# Shaping a minibinder against a Transmembrane protein 234 homolog

A phenylalanine ringed by side chains from two binder helices was the most distinctive residue of this site. It belonged to the target, the Transmembrane protein 234 homolog from Dictyosteliales, and the binder was a helical miniprotein of 88 residues.

Target sequence: MDTYNIISLLLVGFIWGGTNPLIKRGSEGVSKVKKDNFLSQIIYEFVYLWTRPSYTIPMLINLSGSVVFFYTLSKVDISLVVPISNSLTFLFTSLMGMLLGEKVLHFKSYLGMIFVLAGVTICVSSKF

Starting binder: SALRKLKKFPKKKFEKVLKRIEDSDEIDEGDVFEAMILLIIIQMLAQMVKYKDDDADGAAAQAAPQAEFADAAAKLKQVVEEKRKANQ

Backbone model:
Amino acid sequence: MDTYNIISLLLVGFIWGGTNPLIKRGSEGVSKVKKDNFLSQIIYEFVYLWTRPSYTIPMLINLSGSVVFFYTLSKVDISLVVPISNSLTFLFTSLMGMLLGEKVLHFKSYLGMIFVLAGVTICVSSKF
Amino acid sequence: SALRKLKKFPKKKFEKVLKRIEDSDEIDEGDVFEAMILLIIIQMLAQMVKYKDDDADGAAAQAAPQAEFADAAAKLKQVVEEKRKANQ
């Protein structure tokens, strides 16, 4: 596996995982106002979310990670790309949530992070 | 929720585009590009629903829309590769 392909995978996981907690934080308050009309509720939720920079900026960055994923998918085996990208996204989401003070690491989360690192290391080592 | 219903339209369109790629004699790169754009739109809508509706416990809940996108993107790639091999 080429060094640039490893960097691509890390970048995808970093972009997706790093922005997931920010997107969640940016969506705060959307549920506080309820509309009686189904259509009014859709319009309200869409406008509320997309007019907040604390939501729109992380969401756009997150979607750019999907473009990077398509690039990475063209370079890396399908059987490796999906599990590695999902595992790295999990790792970076947990780390970012901790950095924001929104997540206290439970024993299971710590074990999951160790397994993700071990799995990625094994996959990278077998392909280098 | 209301946003969950909105997500169905691009999912139906993606299924139609994927079917068109499978049934065509030649691969139209415009169809592949349209499918890729639809997957990004589906991901965006799924993320809007996911973070609005829940008590987002655990990393898997926060990452589910990306995992669904990755699976669908891999399927699209596989379909395109199989069609290209058939045309060689």

All structures and outcomes here were computed, and none was confirmed by experiment.

That phenylalanine, target F70, lay among binder M36, L39 and I40 of helix 2 and F69 and A73 of helix 3. Binder helix 1 rested against target F38, I42 and E45. Each round mutated the incumbent, the best binder so far, and was compared with it.

## Round 1: Y51->N

Y51->N, in helix 2, was predicted to be tolerated. The tyrosine had lain against target N20, I23 and K24, with hydrogen bonds to N20 and, through backbone, S27. Asparagine kept only I23 and K24, suggesting that the ring and its bonds were dispensable. The incumbent stayed.

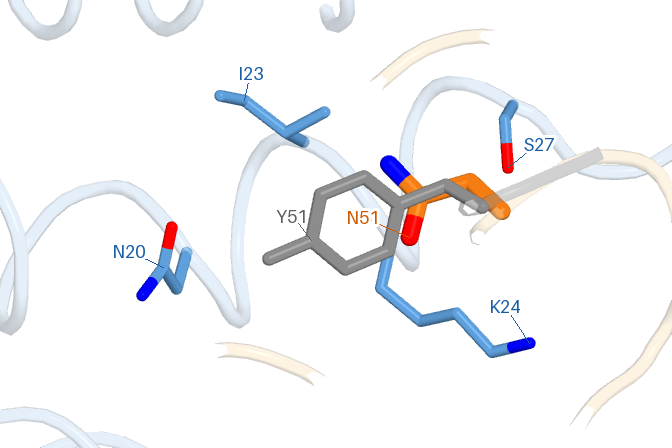
Binder Y51->N beside target N20, I23, K24 and S27, with the old side chain gray, the new one orange and target residues blue. Dashes in these pictures mark polar contacts in a single prediction; the text counts only contacts that most of the models share.

## Round 2: A73->Y

A73->Y came out behind in the prediction and was dropped. The helix 3 alanine had fitted against target F69 and F70. Tyrosine met target S66 and F69 instead, while binder L39 and I40 lost F70. The large ring probably crowded a space suited to a methyl group.

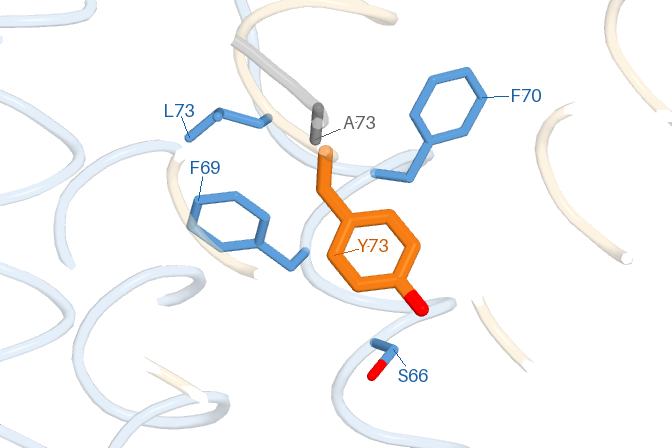
Binder A73->Y with target S66, F69, F70 and L73.

## Round 3: F69->M

With binder F69->M, predicted affinity held steady, and the incumbent remained. Methionine reached the same target residues as phenylalanine: W16, S66, F69 and F70. A flexible nonpolar chain apparently served this aromatic patch as well as a ring.

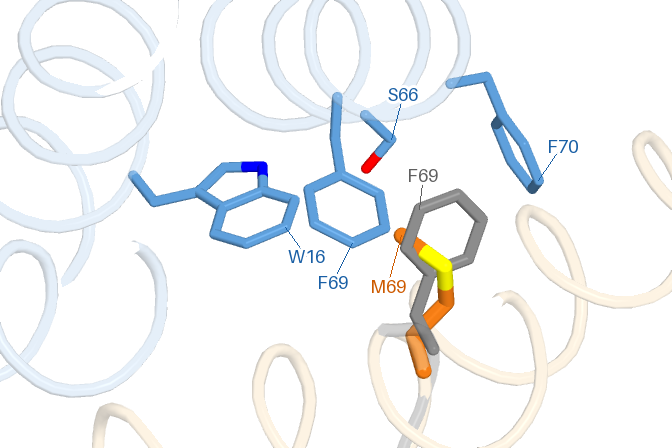
Binder F69->M among target W16, S66, F69 and F70.

## Round 4: A2->P

The modelled interaction got stronger with A2->P, which gave a new incumbent. Alanine had touched target F38 and I42; proline kept both and added Q41. Proline suits the first turn of a helix, so it may have steadied helix 1 while offering more nonpolar surface. The Q41 contact alone was a weak explanation, since alanine had also made it in the earlier rounds.

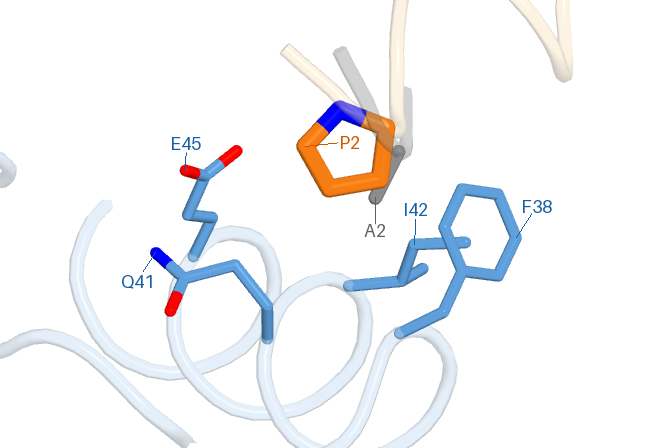
Binder A2->P near target F38, Q41, I42 and E45.

## Round 5: L39->W + Q66->I

Predicted affinity fell sharply with L39->W + Q66->I, and both were discarded. Tryptophan spread from target F70 onto S66 and F69, while binder I40 lost F70. In helix 3, isoleucine still touched target W16 but could not form the glutamine's hydrogen bonds to N20 and N62. Crowding, lost bonding or both could have been responsible.

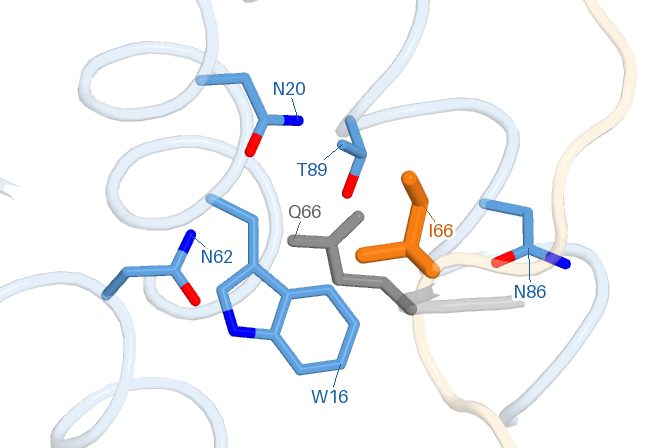
Binder Q66->I with target W16, N20, N62, N86 and T89.

## Round 6: R20->K + K52->E

R20->K + K52->E made no real difference to the prediction and was not kept. Binder position 20, in helix 1, had no stable target contact either way. K52, in helix 2, had formed a salt bridge with target E45 at the start but no longer did in the incumbent. Glutamate put a like charge near E45, a possible repulsion with no evident net cost.

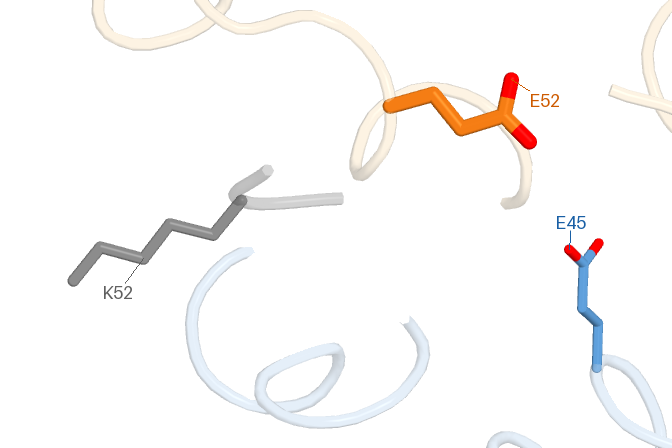
Binder K52->E near target E45, with the old binder overlaid on the new pose.

## Round 7: M36->Q

M36->Q finished level with the incumbent in the prediction and was set aside. Glutamine leaned on target F70 as methionine had. Its methylene groups could plausibly cover the ring despite the polar tip.

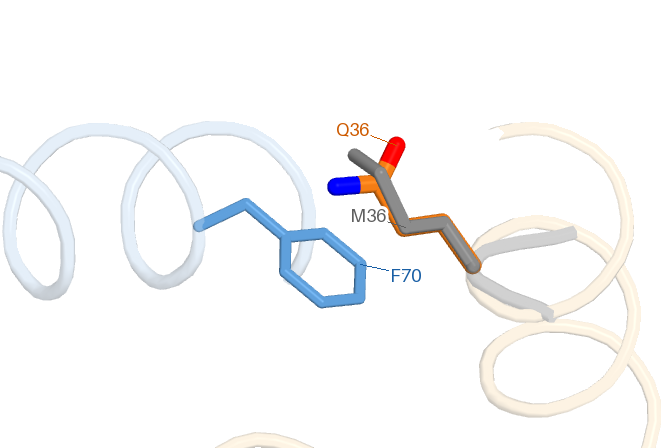
Binder M36->Q against target F70.

## Round 8: F69->Y

Binder F69->Y was predicted to be tolerated, without displacing the incumbent. Tyrosine kept target W16, S66 and F69 and hydrogen-bonded to the S66 backbone, but gave up F70. Binder L39 and I40 also left F70, while V32 reached it. Gains and losses seemed to cancel.

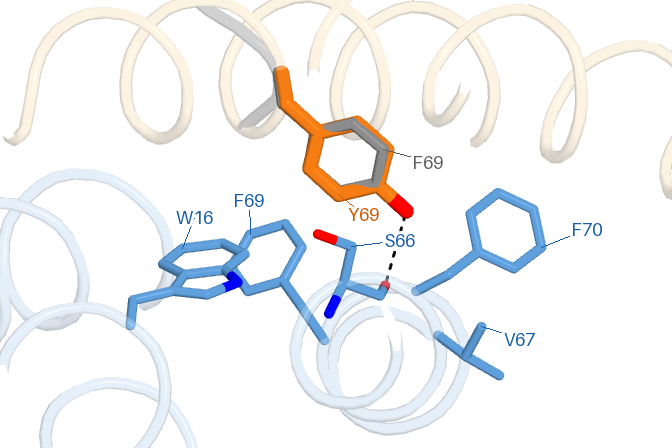
Binder F69->Y with target W16, S66, V67, F69 and F70.

## Round 9: K5->R + A59->Q

The modelled interaction was about as strong after K5->R + A59->Q, so neither was adopted. Arginine lay against target F38 as lysine had. In helix 3, A59 had nestled against target F90, T93 and S94, whereas glutamine hydrogen-bonded to S109. Nearby contacts shifted too, suggesting that this end of the helix could settle in more than one way.

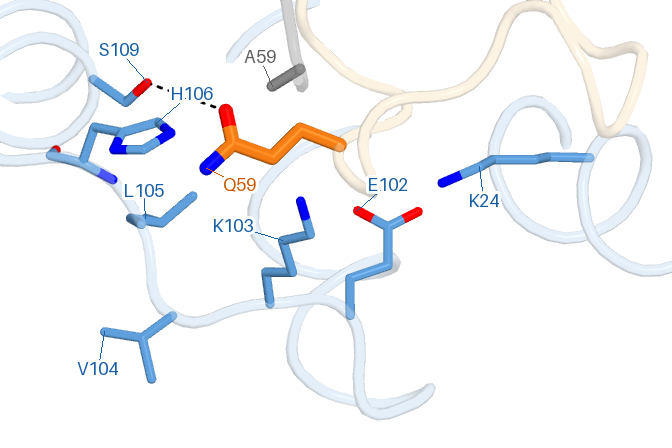
Binder A59->Q near target K24, E102 to H106 and S109, with the old binder overlaid on the new pose.

## Round 10: M36->L + Q66->V

M36->L + Q66->V was predicted to be damaging and was rejected. Leucine preserved the contact with target F70, although binder L39, I40 and F69 lost theirs. Valine, like isoleucine earlier, retained target W16 without bonding to N20 or N62. This recurring loss pointed to a need for the glutamine's amide, though position 66 was never mutated alone.

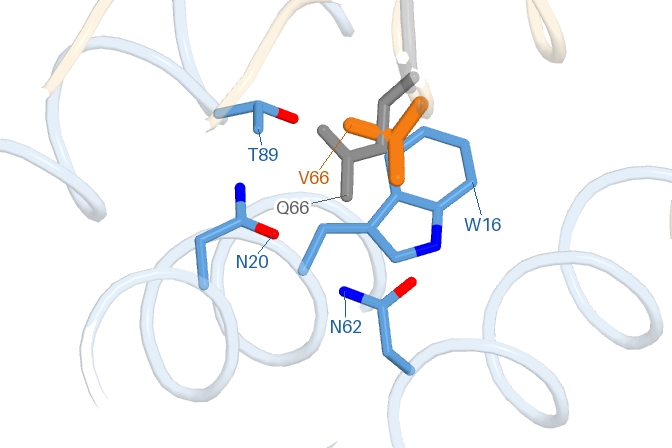
Binder Q66->V with target W16, N20, N62 and T89.

## Round 11: Q47->S

Predicted affinity was essentially unchanged by Q47->S, and the incumbent stood. Serine, in helix 2, still touched target M59 but lacked the glutamine's hydrogen bond to N62. That bond apparently mattered little, perhaps because binder Q43 and Q66 also engaged N62.

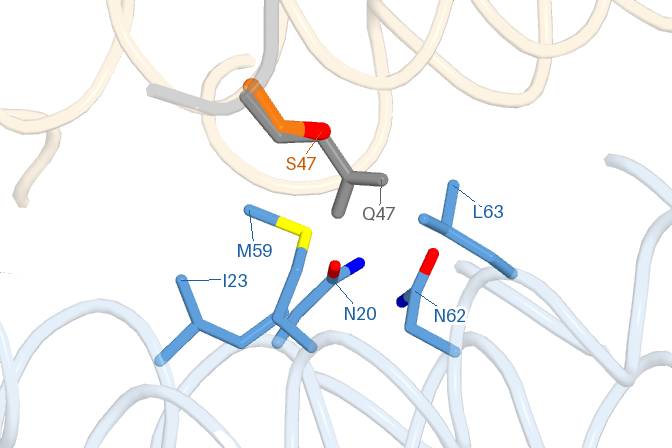
Binder Q47->S amid target N20, I23, M59, N62 and L63.

## Round 12: A63->L

A63->L came out neither ahead nor behind in the prediction and was not retained. The helix 3 alanine had only grazed target N20, T89 and T93, while leucine settled against T89 and F90. There seemed to be room for a larger nonpolar group, but little reward.

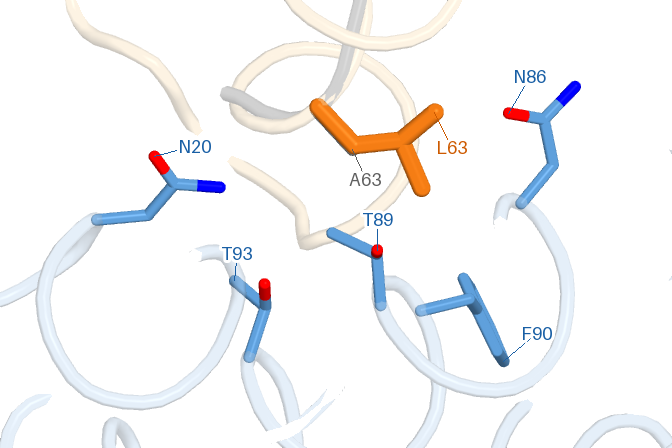
Binder A63->L near target N20, N86, T89, F90 and T93.

## Round 13: L3->Y

L3->Y left the modelled interaction much as it was, and leucine stayed. Tyrosine made fuller contact with target E45, but binder P2 lost Q41 and K5 lost F38. Helix 1 may simply have traded one foothold for another.

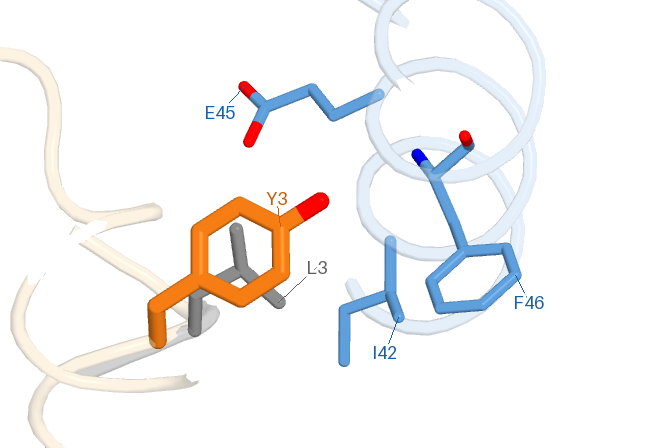
Binder L3->Y beside target I42, E45 and F46.

## Round 14: F69->R + A74->M

Binder F69->R + A74->M came out far behind in the prediction and was abandoned. Arginine made no lasting contact where phenylalanine had engaged target W16, S66, F69 and F70. Methionine pressed against target I78 and V82, which alanine had merely brushed. A charge in place of the ring was the likelier culprit, but crowding by methionine could not be excluded.

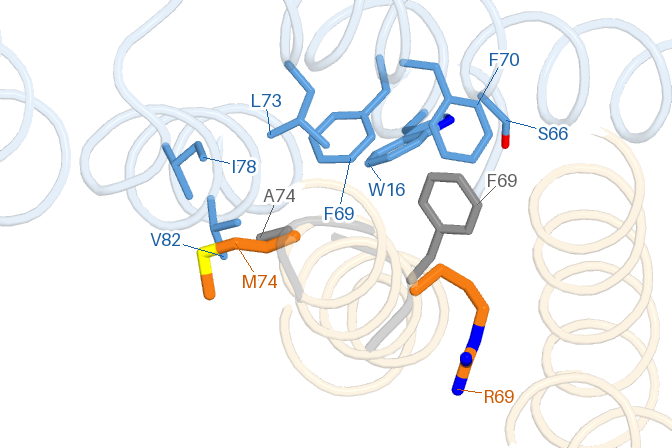
Binder F69->R + A74->M with target W16, S66, F69, F70, L73, I78 and V82.

## Round 15: L39->F

The modelled interaction got much weaker with L39->F, so leucine was retained. Phenylalanine still touched target F70, but binder I40 lost that ring and the distant A59 lost F90 and T93. Together with the tryptophan result, this suggested that aromatic bulk at position 39 disturbed the seating of the helices. The I40 loss could not explain everything, having been tolerated in round 8.

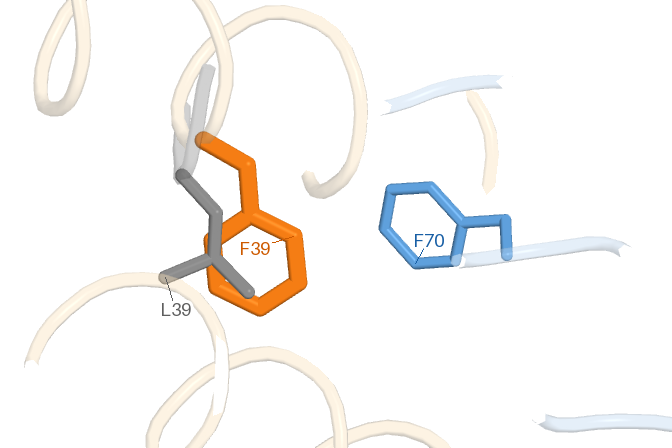
Binder L39->F against target F70.

## Round 16: K52->I + K77->T

K52->I + K77->T was predicted to be neutral and was not carried forward. Unlike the unengaged lysine, I52 reached target V30, E45 and L49 and made a backbone hydrogen bond with S31. In helix 3, threonine still touched target L73 and I78 but lost the lysine's bonds to the L73 and V76 backbone. Opposing effects may have balanced.

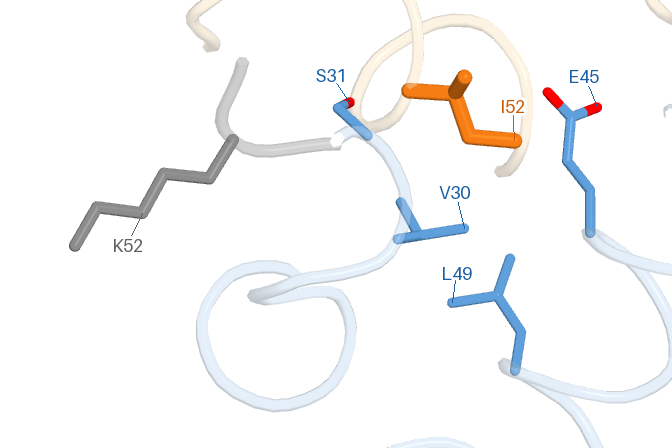
Binder K52->I with target V30, S31, E45 and L49, the old binder overlaid on the new pose.

## Round 17: Y51->N + K52->S

Predicted affinity rose with Y51->N + K52->S, and this design became the incumbent. Y51 had by then rested on target V30; asparagine instead met S27 and Y55, hydrogen-bonding to the latter. Serine hydrogen-bonded to target E45, where lysine had held no stable contact. Short polar groups seemed to fit this region well. Y51->N had been neutral before A2->P, but serine was never tried alone, so the credit belonged to the pair.

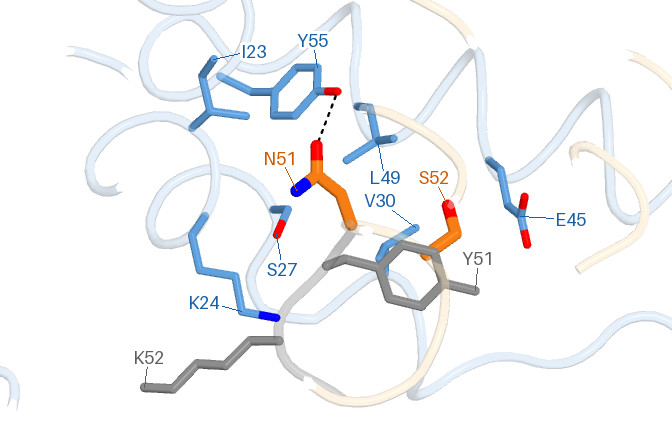
Binder Y51->N + K52->S with target I23, K24, S27, V30, E45, L49 and Y55.

## What the target wants from a binder

The best design carried A2->P + Y51->N + K52->S and came out far ahead of the start, with a confidently predicted interface.

Final binder: SPLRKLKKFPKKKFEKVLKRIEDSDEIDEGDVFEAMILLIIIQMLAQMVKNSDDDADGAAAQAAPQAEFADAAAKLKQVVEEKRKANQ

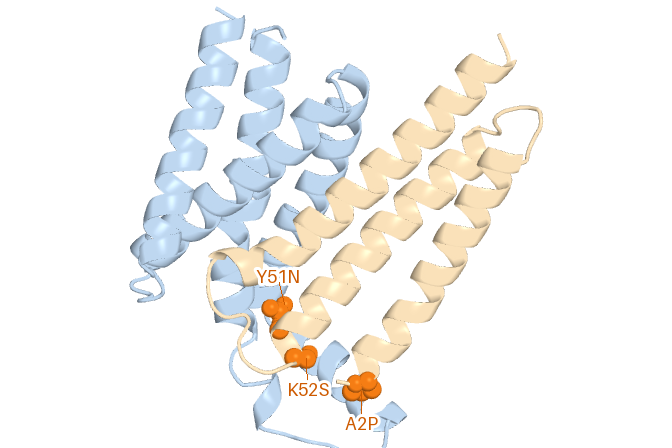
The final complex, with the target pale blue, the binder pale orange and side chains that differ from the start shown as orange spheres.

Around target W16, F69 and F70, the predictions favored a snug nonpolar fit: leucine at binder 39, alanine at 73, and phenylalanine, methionine or tyrosine at 69. Beside that core, they appeared to favor glutamine at binder 66, bonding to target N20 and N62. Binder Q43, M44 and M48 also held the interface but went untested.

Further out, the predictions favored proline at binder 2, against target F38 and I42, and asparagine with serine at 51 and 52, facing target Y55 and E45. Binder positions 3, 36, 47 and 63 tolerated the substitutions tried.

The clearest things to avoid were aromatic rings at binder 39 and 73. Branched nonpolar residues at 66 and arginine at 69 were also disfavored in the predictions, though only ever in combination with another mutation.